# Designing a nanobody against stage III sporulation protein D

The target was stage III sporulation protein D from Bacillota.

Target sequence: MKEQPNKRAVMLGQYIIEHKATVRAAAGKFGISKSTVHKDVSERLKMIAPQLYEQVKEILEINKQERHIRGGLATKRKYQILRNK

Starting nanobody, numbered sequentially along the chain: EVQLVESGGGLVQPGGSLRLSCAASGFTSLVLTESWVRQAPGKGLEWIGRIDLANYVDYNPSLKSLVTISRDNSKNTLYLQMNSLRAEDTATYYCARRVLRRLEIRDIWGQGTTVTVSS

Predicted structure:
Amino acid sequence: MKEQPNKRAVMLGQYIIEHKATVRAAAGKFGISKSTVHKDVSERLKMIAPQLYEQVKEILEINKQERHIRGGLATKRKYQILRNK
Amino acid sequence: EVQLVESGGGLVQPGGSLRLSCAASGFTSLVLTESWVRQAPGKGLEWIGRIDLANYVDYNPSLKSLVTISRDNSKNTLYLQMNSLRAEDTATYYCARRVLRRLEIRDIWGQGTTVTVSS
């Protein structure tokens, strides 16, 4: 992963949206640290692609709420409801 | 919603150049990437390259010296410049967009334009 950080941030954002991925899952997929993923999809992505950033942020917030409560099943249902609205 | 229409294909002699266009219309979703892909007769799809939100252009390494991807956002048009064309570049050329709407990513393809490289 020795490429442009801006390109990496866009790729991470797309991956998170497509797979409804957590920061941990994205870090594993890209072979980088969770803190690097966090910087890329928060600080960097907000600057270079604000509309993508906002939707990535929404996915991550939903993942955080569901992890606090009871895990993956509830998260899957919630995304389906949001898509149908 | 989004329609992609390729144009600029046709018959060209070996060694020639050609510029393909891909015009987009009817659209409001966030465009993540814009790509060119080709399919030679009887063969599978071959990725040519893409341009992303950050204006980074990524090419198939085997084609990088022969092609240039650009876009004109004011005309909502993607371009593929091809040079030093050979018979093996005969193919149908497609443009494609990856778009994001309401937390969903979708791929949208054009119908293709045919390029024939022949004497």
């Amino acid at each position: 992963m020795k490429e442009q950080p801006n390109k990496r941030a866009v790729m991470l954002g797309q991956y998170i949206i497509e797979h409804k991925a957590t920061v941990r899952a994205a870090a594993g997929k890209f072979g980088i640290s969770k803190s690097t993923v966090h910087k890329d999809v928060s600080e960097r992505l907000k600057m270079i692609a604000p509309q993508l950033y906002e939707q990535v942020k929404e996915i991550l917030e939903i993942n955080k709420q569901e992890r606090h409560i009871r895990g993956g099943l509830a998260t899957k249902r919630k995304y389906q409801i949001l898509r149908n609205k | 919603e989004v329609q992609l229409v390729e144009s600029g294909g046709g018959l060209v002699q070996p060694g020639g150049s050609l510029r393909l266009s891909c015009a987009a219309s009817g659209f409001t979703s966030l465009v993540l990437t814009e790509s060119w892909v080709r399919q030679a007769p009887g063969k599978g799809l071959e990725w040519i390259g893409r341009i992303d939100l950050a204006n980074y252009v990524d090419y198939n390494p085997s084609l990088k010296s022969l092609v240039t991807i650009s876009r004109d956002n004011s005309k909502n048009t993607l371009y593929l410049q091809m040079n030093s064309l050979r018979a093996e570049d005969t193919a149908t050329y497609y443009c494609a967009r990856r778009v994001l709407r309401r937390l969903e990513i979708r791929d949208i393809w054009g119908q293709g334009t045919t390029v024939t490289v022949s004497s």

Every structure and every effect on binding described here was predicted by computer, not measured.

Step 1. Leu32Trp/Arg102Lys/Leu103Met made a far poorer predicted binder than the starting nanobody, which remained the template. In CDR1, Leu32 had rested against the target's Gln14 and Leu52. In CDR3, Arg102 had only grazed target Gln55, while Leu103 lay along Gln55, Glu58 and Ile59 and hydrogen-bonded through its backbone to Lys20 and Gln55. The mutant could not be placed reliably, so its contacts were unknown.

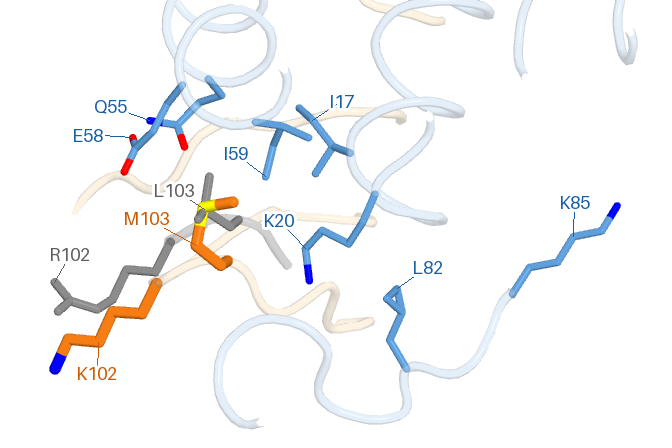
Leu103Met/Arg102Lys near target Lys20, Gln55, Glu58 and Ile59, with old side chains gray, new ones orange and target residues blue. These views use one predicted model apiece and draw its polar contacts as dashes; the text follows the consensus of the predictions, so the two can differ.

Step 2. Thr33Arg/Tyr56Phe/Ile105Thr gave a better predicted binder and became the template. Where Thr33 had merely brushed target Gln14, arginine hydrogen-bonded to it and formed a salt bridge with Glu18. Without its hydroxyl, the ring at CDR2 position 56 moved from target Gln4 and Lys7 to Asn6, Lys7 and Val10. Thr105 gave up isoleucine's packing on target Gln14, Ile17 and Glu18. The new charge pair may have outweighed that loss, though no mutation was tested alone.

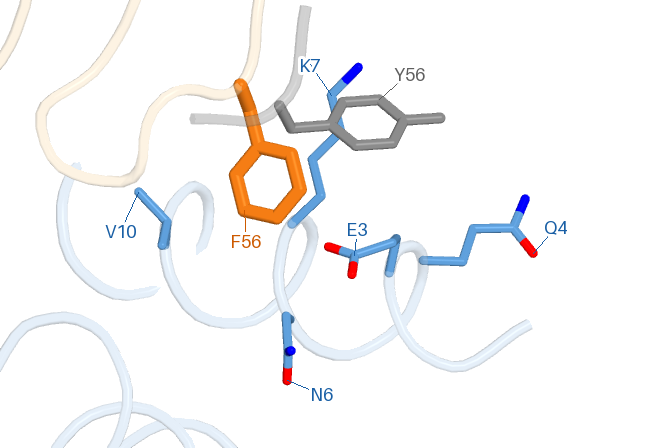
Tyr56Phe beside target Gln4, Asn6, Lys7 and Val10.

Step 3. With Phe56Arg/Leu103Tyr/Glu104Trp, the nanobody was a much poorer predicted binder, and no dependable complex emerged. Arginine put a positive charge where Phe56 had met target Lys7, and tryptophan could not keep Glu104's salt bridge to target Lys20. Both changes plausibly suited those lysines badly.

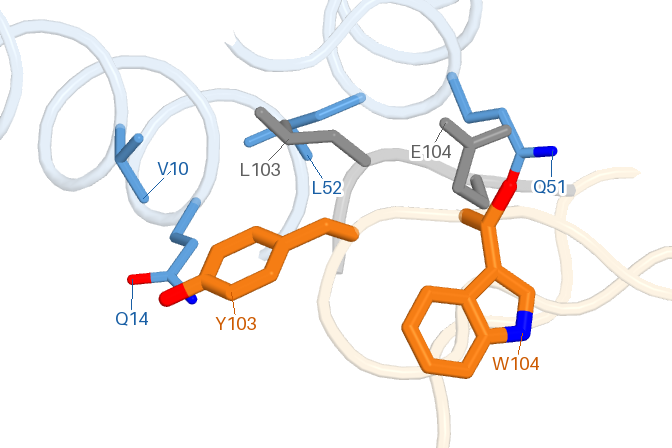
Leu103Tyr/Glu104Trp with target Val10, Gln14, Gln51 and Leu52, the old binder overlaid on the new pose.

Step 4. Leu30Lys/Phe56Tyr/Val57Pro also produced a far poorer predicted binder. Leu30 had leaned on target Gln51, Phe56 had covered Asn6, Lys7 and Val10, and Val57 had skimmed Lys7. Proline might have distorted CDR2, but the mutant's position was too uncertain to show a cause.

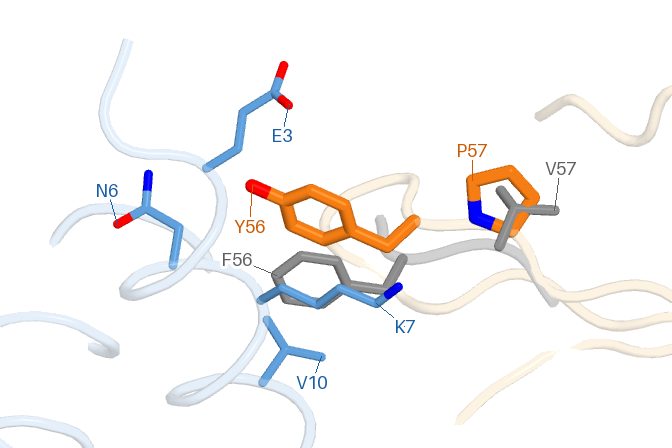
Phe56Tyr/Val57Pro with target Glu3, Asn6, Lys7 and Val10, the old binder overlaid on the new pose.

Step 5. A much poorer predicted binder came from Leu30Ile/Arg33Ser/Leu103Ala. It had no trustworthy placement, but the smaller side chains suggested an explanation. Serine lacked the charge Arg33 had offered target Glu18, and alanine kept little of the hydrocarbon Leu103 had laid against target Glu58 and Ile59.

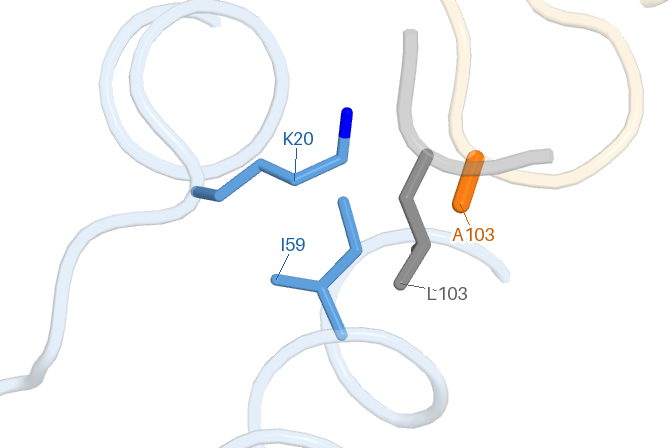
Leu103Ala with target Lys20 and Ile59, the old binder overlaid on the new pose.

Step 6. Asp52Leu/Ala54Leu/Val57Thr, all in CDR2, yielded a better predicted binder and was carried forward. Leu54 packed against target Val10 and Ile48, which alanine had hardly reached. The binder's Leu52 sat loosely near target Lys7, Val10, Met11 and Gln14, whereas aspartate had pressed on Val10, and position 57 stayed marginal. The nanobody also shifted, giving Leu32 a backbone hydrogen bond to target Gln14. Covering a nonpolar patch and removing a charge beside it probably helped.

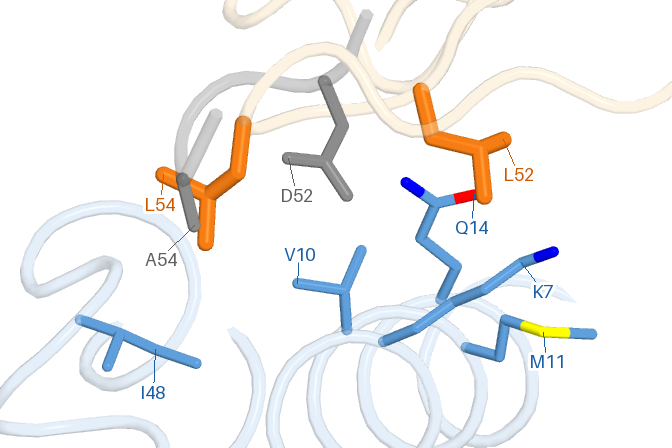
Asp52Leu/Ala54Leu among target Val10, Met11, Gln14 and Ile48.

Step 7. Arg50Gln/Phe56Trp/Leu103Phe was a far poorer predicted binder than the new template. Arg50 had hydrogen-bonded to the backbone of target Lys85, while Phe56 lay on target Glu3, Asn6 and Lys7. The larger rings at 56 and 103 may have fitted badly, though there was no reliable structure to confirm it.

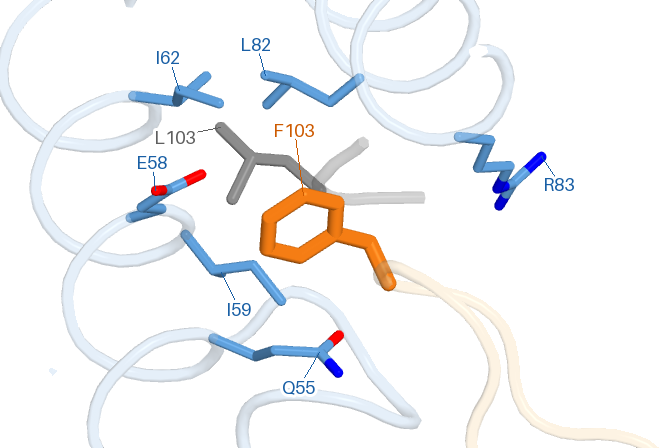
Leu103Phe near target Gln55, Glu58, Ile59 and Leu82.

Step 8. Arg33Lys/Ser35Thr/Leu103Phe left the nanobody a much poorer predicted binder. In a shifted complex, Lys33 only grazed target Gln14, losing arginine's hydrogen bonds and its salt bridge to Glu18. Thr35 made no lasting contact, and Phe103 added packing on target Gln55 and Leu82. Charge alone seemed insufficient at 33, perhaps because arginine's broad guanidinium group can reach several partners at once.

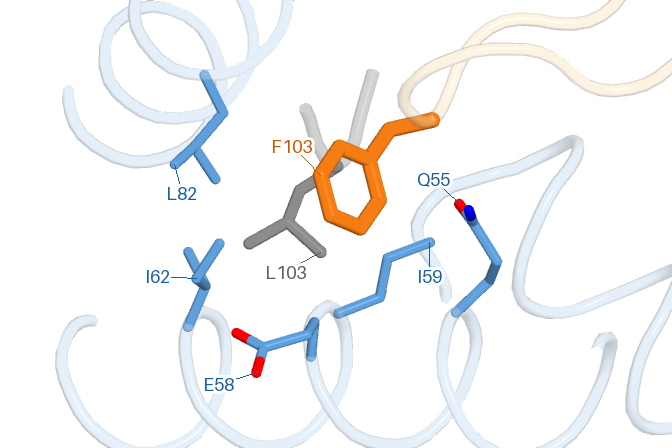
Leu103Phe with target Gln55, Glu58, Ile59, Ile62 and Leu82.

Step 9. Glu34Asp/Leu52Asp/Leu53Ile made a poorer predicted binder. Neither residue at 34 engaged the target steadily. Ile53 kept leucine's contact with target Leu52 and added Val10, but Asp52 also returned to Val10, and Arg98 lost its packing on target Glu18. An acid against a nonpolar side chain was a plausible cost.

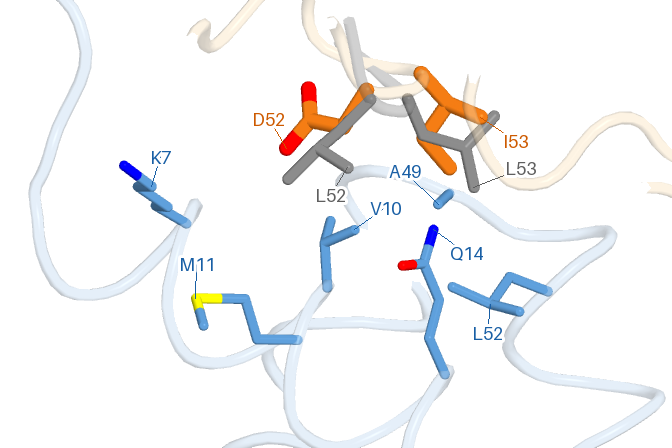
Leu53Ile/Leu52Asp near the target's Val10, Met11, Ala49 and Leu52.

Step 10. Leu53Ile/Leu100Val/Asp107Thr was a better predicted binder and took over as the template. Ile53 again spanned target Val10 and Leu52, this time with leucine retained next to it. In CDR3, Val100 kept target Ile17 but released Gln55, and Thr107 dropped aspartate's contact with Leu82. As the nanobody repositioned, Leu32 settled against target Glu18. Better nonpolar fit at 53 may have contributed, but its effect could not be separated from the others.

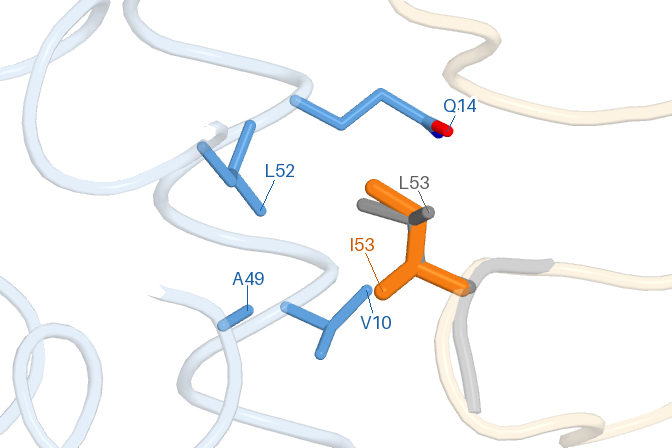
Leu53Ile with the target's Val10, Gln14, Ala49 and Leu52.

Step 11. Leu30Val/Arg33Leu/Thr57Lys resulted in a far poorer predicted binder. Leu33 could make neither arginine's hydrogen bond to target Gln14 nor its salt bridge to Glu18. The shorter Val30 lost its hold on target Gln51 and Leu52, while Lys57 stayed at the edge of Lys7. Glu104's bridge to target Lys20 also disappeared, so both polar and nonpolar losses probably mattered.

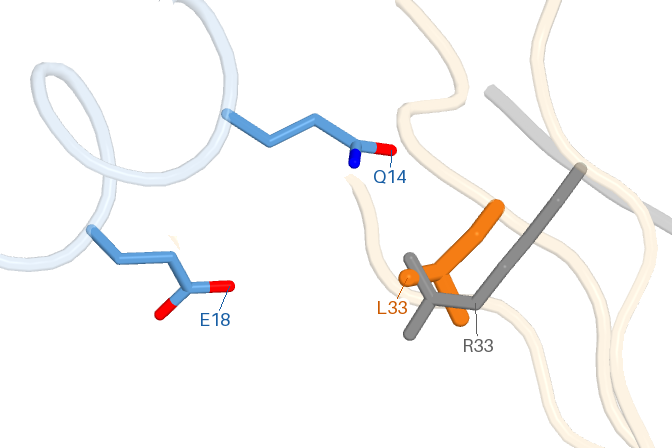
Arg33Leu beside target Gln14 and Glu18.

Step 12. After Arg33Ser/Arg98Met/Glu104Tyr, the design was a much poorer predicted binder. Ser33 still hydrogen-bonded to target Gln14, Met98 lay against Glu18, and Tyr104 brushed Lys20. However, the salt bridges from all these positions were gone, suggesting that neutral contact was a weak substitute for charge pairing.

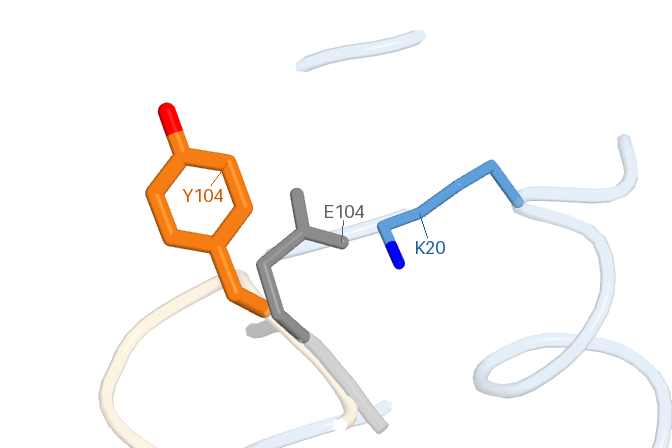
Glu104Tyr beside target Lys20.

Step 13. Arg33Asn/Arg50Phe/Leu54Trp gave a far poorer predicted binder with no credible docked arrangement. Arg50 had been only loosely near target Met11 and Gln14. Likelier causes were the loss of Arg33's pairing with target Glu18, or tryptophan's bulk where Leu54 had met target Ile48.

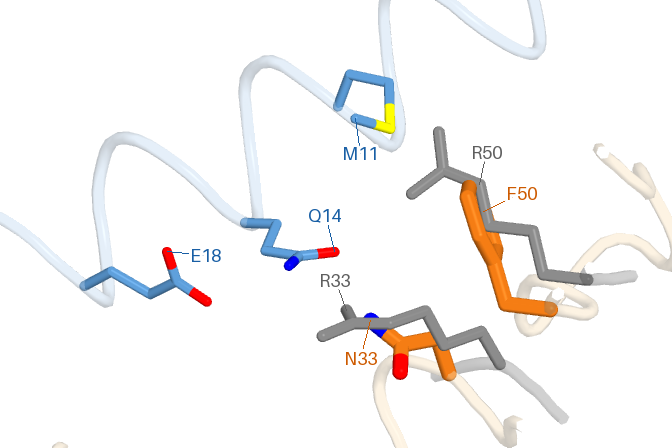
Arg33Asn/Arg50Phe near target Met11, Gln14 and Glu18.

Step 14. Arg33Tyr/Phe56Ala/Thr57Glu was likewise a much poorer predicted binder. Tyr33 rested on target Gln14 without arginine's polar bonds. Ala56 met target Lys7 and Met11 but no longer covered Glu3 and Asn6, and Glu57 only skimmed Met11. The salt bridges from Asp58 to target Lys7 and from Glu104 to target Lys20 vanished too, probably adding to the cost.

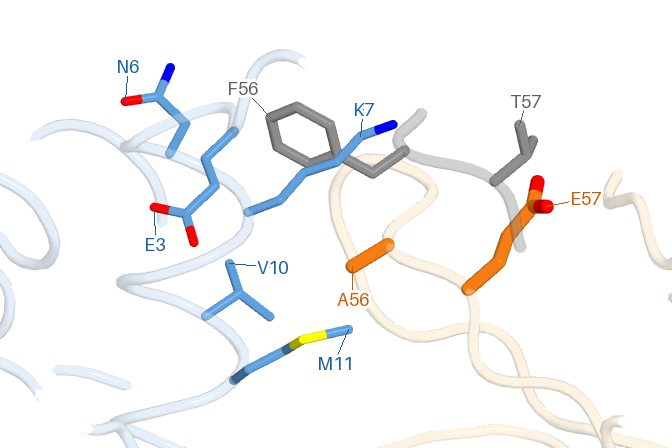
Phe56Ala/Thr57Glu with target Glu3, Asn6, Lys7 and Met11.

Step 15. A far poorer predicted binder followed from Leu30Ser/Asp58Trp/Arg98His. In the template, Asp58 had paired with target Lys7 and Arg98 with target Glu18, while Leu30 covered target Gln51 and Leu52. The mutant's placement was uncertain, but tryptophan and a mostly neutral histidine were unlikely to replace those charge pairs.

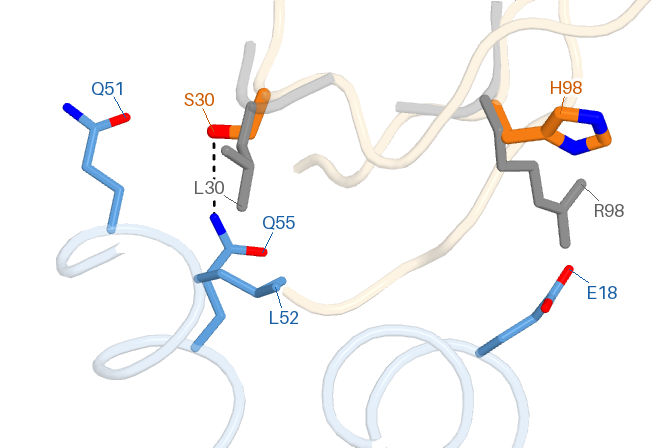
Leu30Ser/Arg98His near target Glu18, Gln51, Leu52 and Gln55.

Step 16. Leu32Asn/Arg50Ile/Leu103Phe made the nanobody a much poorer predicted binder. Asn32 kept target Gln14 and Ile17 but not Glu18, and Ile50 had no stable partner. With the binder displaced, Phe103 lost leucine's backbone hydrogen bond to target Lys20 and its packing on Glu58 and Ile59, and Glu104's salt bridge broke. New CDR2 contacts with target Lys7 and Val10 apparently did not compensate.

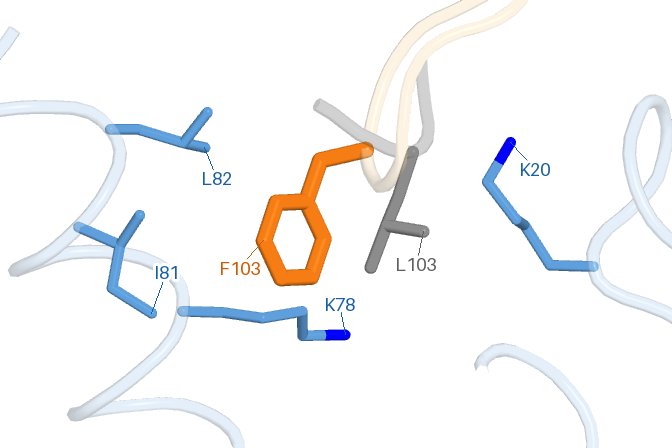
Leu103Phe with target Lys20, Lys78, Ile81 and Leu82, the old binder overlaid on the new pose.

Step 17. Arg33Tyr/Leu52Asp/Ile53Leu produced a far poorer predicted binder. Tyr33 hydrogen-bonded to target Glu18, but the salt bridge and the bond to Gln14 were lost. Leu53 held target Leu52 while letting go of Val10, which Asp52 approached only lightly. Undoing the CDR2 gains may have compounded the loss of arginine.

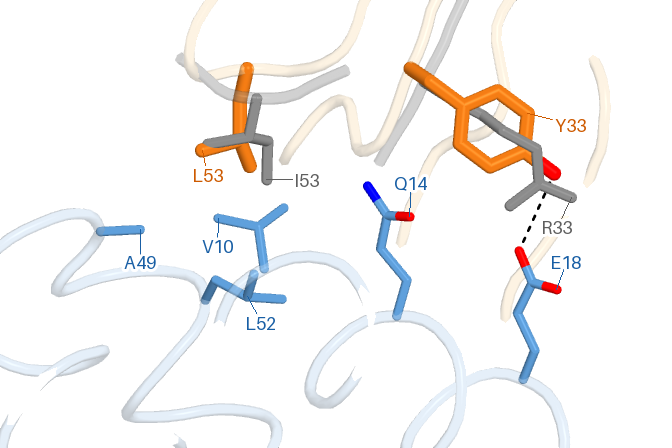
Arg33Tyr/Ile53Leu with the target's Val10, Gln14, Glu18 and Leu52.

Step 18. With Leu52Tyr/Val100Trp/Leu103Ile, the design was a much poorer predicted binder. Tyr52 remained peripheral, and Trp100 added packing on target Gln55 and Ile59, plus a hydrogen bond to Gln55. Ile103 left target Glu58 and Ile59 for Tyr79 and Leu82, and Glu104 traded target Lys20 for Arg83. Tryptophan may have crowded residue 103 out of its place, a reminder that added contacts can cost existing ones.

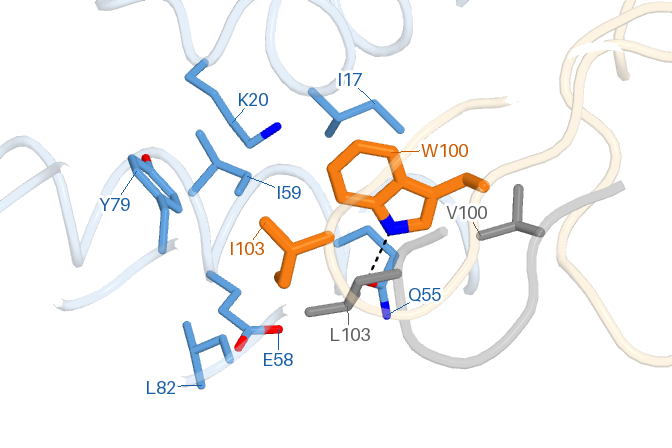
Leu103Ile/Val100Trp among target Ile17, Gln55, Ile59, Tyr79 and Leu82.

Step 19. Phe56Leu/Val100Met/Thr105His gave a far poorer predicted binder. Phe56 had covered target Glu3, Asn6 and Lys7, while the compact Val100 and Thr105 sat against target Ile17 and Glu18, respectively. Losing the ring or enlarging the CDR3 residues could have been responsible, but no convincing complex was available to tell.

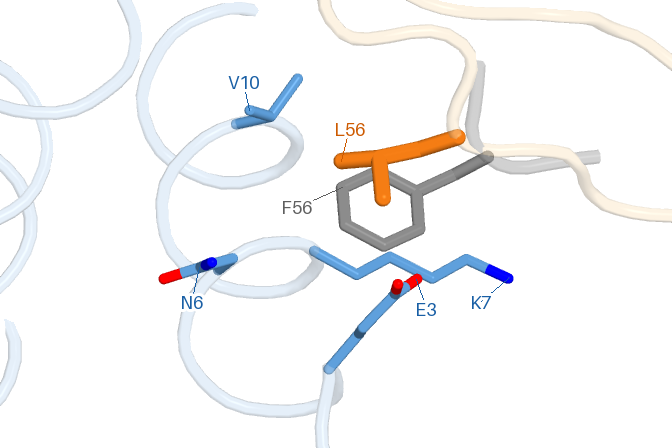
Phe56Leu beside target Glu3, Asn6, Lys7 and Val10.

The best design was the template from step 10, which combined the mutations of steps 2, 6 and 10: Thr33Arg/Asp52Leu/Leu53Ile/Ala54Leu/Tyr56Phe/Val57Thr/Leu100Val/Ile105Thr/Asp107Thr. It was a far better predicted binder than the starting nanobody, and its interface was modelled with confidence.

Final sequence: EVQLVESGGGLVQPGGSLRLSCAASGFTSLVLRESWVRQAPGKGLEWIGRILILNFTDYNPSLKSLVTISRDNSKNTLYLQMNSLRAEDTATYYCARRVVRRLETRTIWGQGTTVTVSS

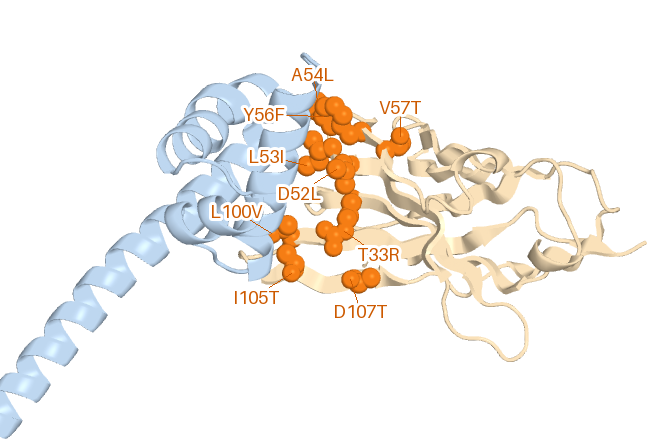
The final complex, with the target pale blue, the binder pale orange and side chains that differ from the start as orange spheres.

Against this largely helical site, the predictions favored matched charges around a nonpolar patch. The binder's Arg33 and Arg98 paired with target Glu18, Asp58 with target Lys7, and Glu104 with target Lys20. Arg33, which also hydrogen-bonded to target Gln14, had the most consistent support, since every design that replaced it, even with lysine, was a far poorer predicted binder.

For packing, the predictions favored medium-sized aliphatic side chains: Leu30, Ile53 and Leu54 over the target's Val10, Ile48 and Leu52 patch, Leu32 and Val100 on target Ile17, and Leu103 on target Glu58 and Ile59 with its backbone bonded to Lys20. They also preferred phenylalanine at binder position 56 and leucine over aspartate at 52. The changes to avoid were removing the salt bridges, reshaping Leu103 and introducing tryptophan at the interface. Because mutations always came in groups, these preferences were patterns across designs, with no single residue's contribution isolated.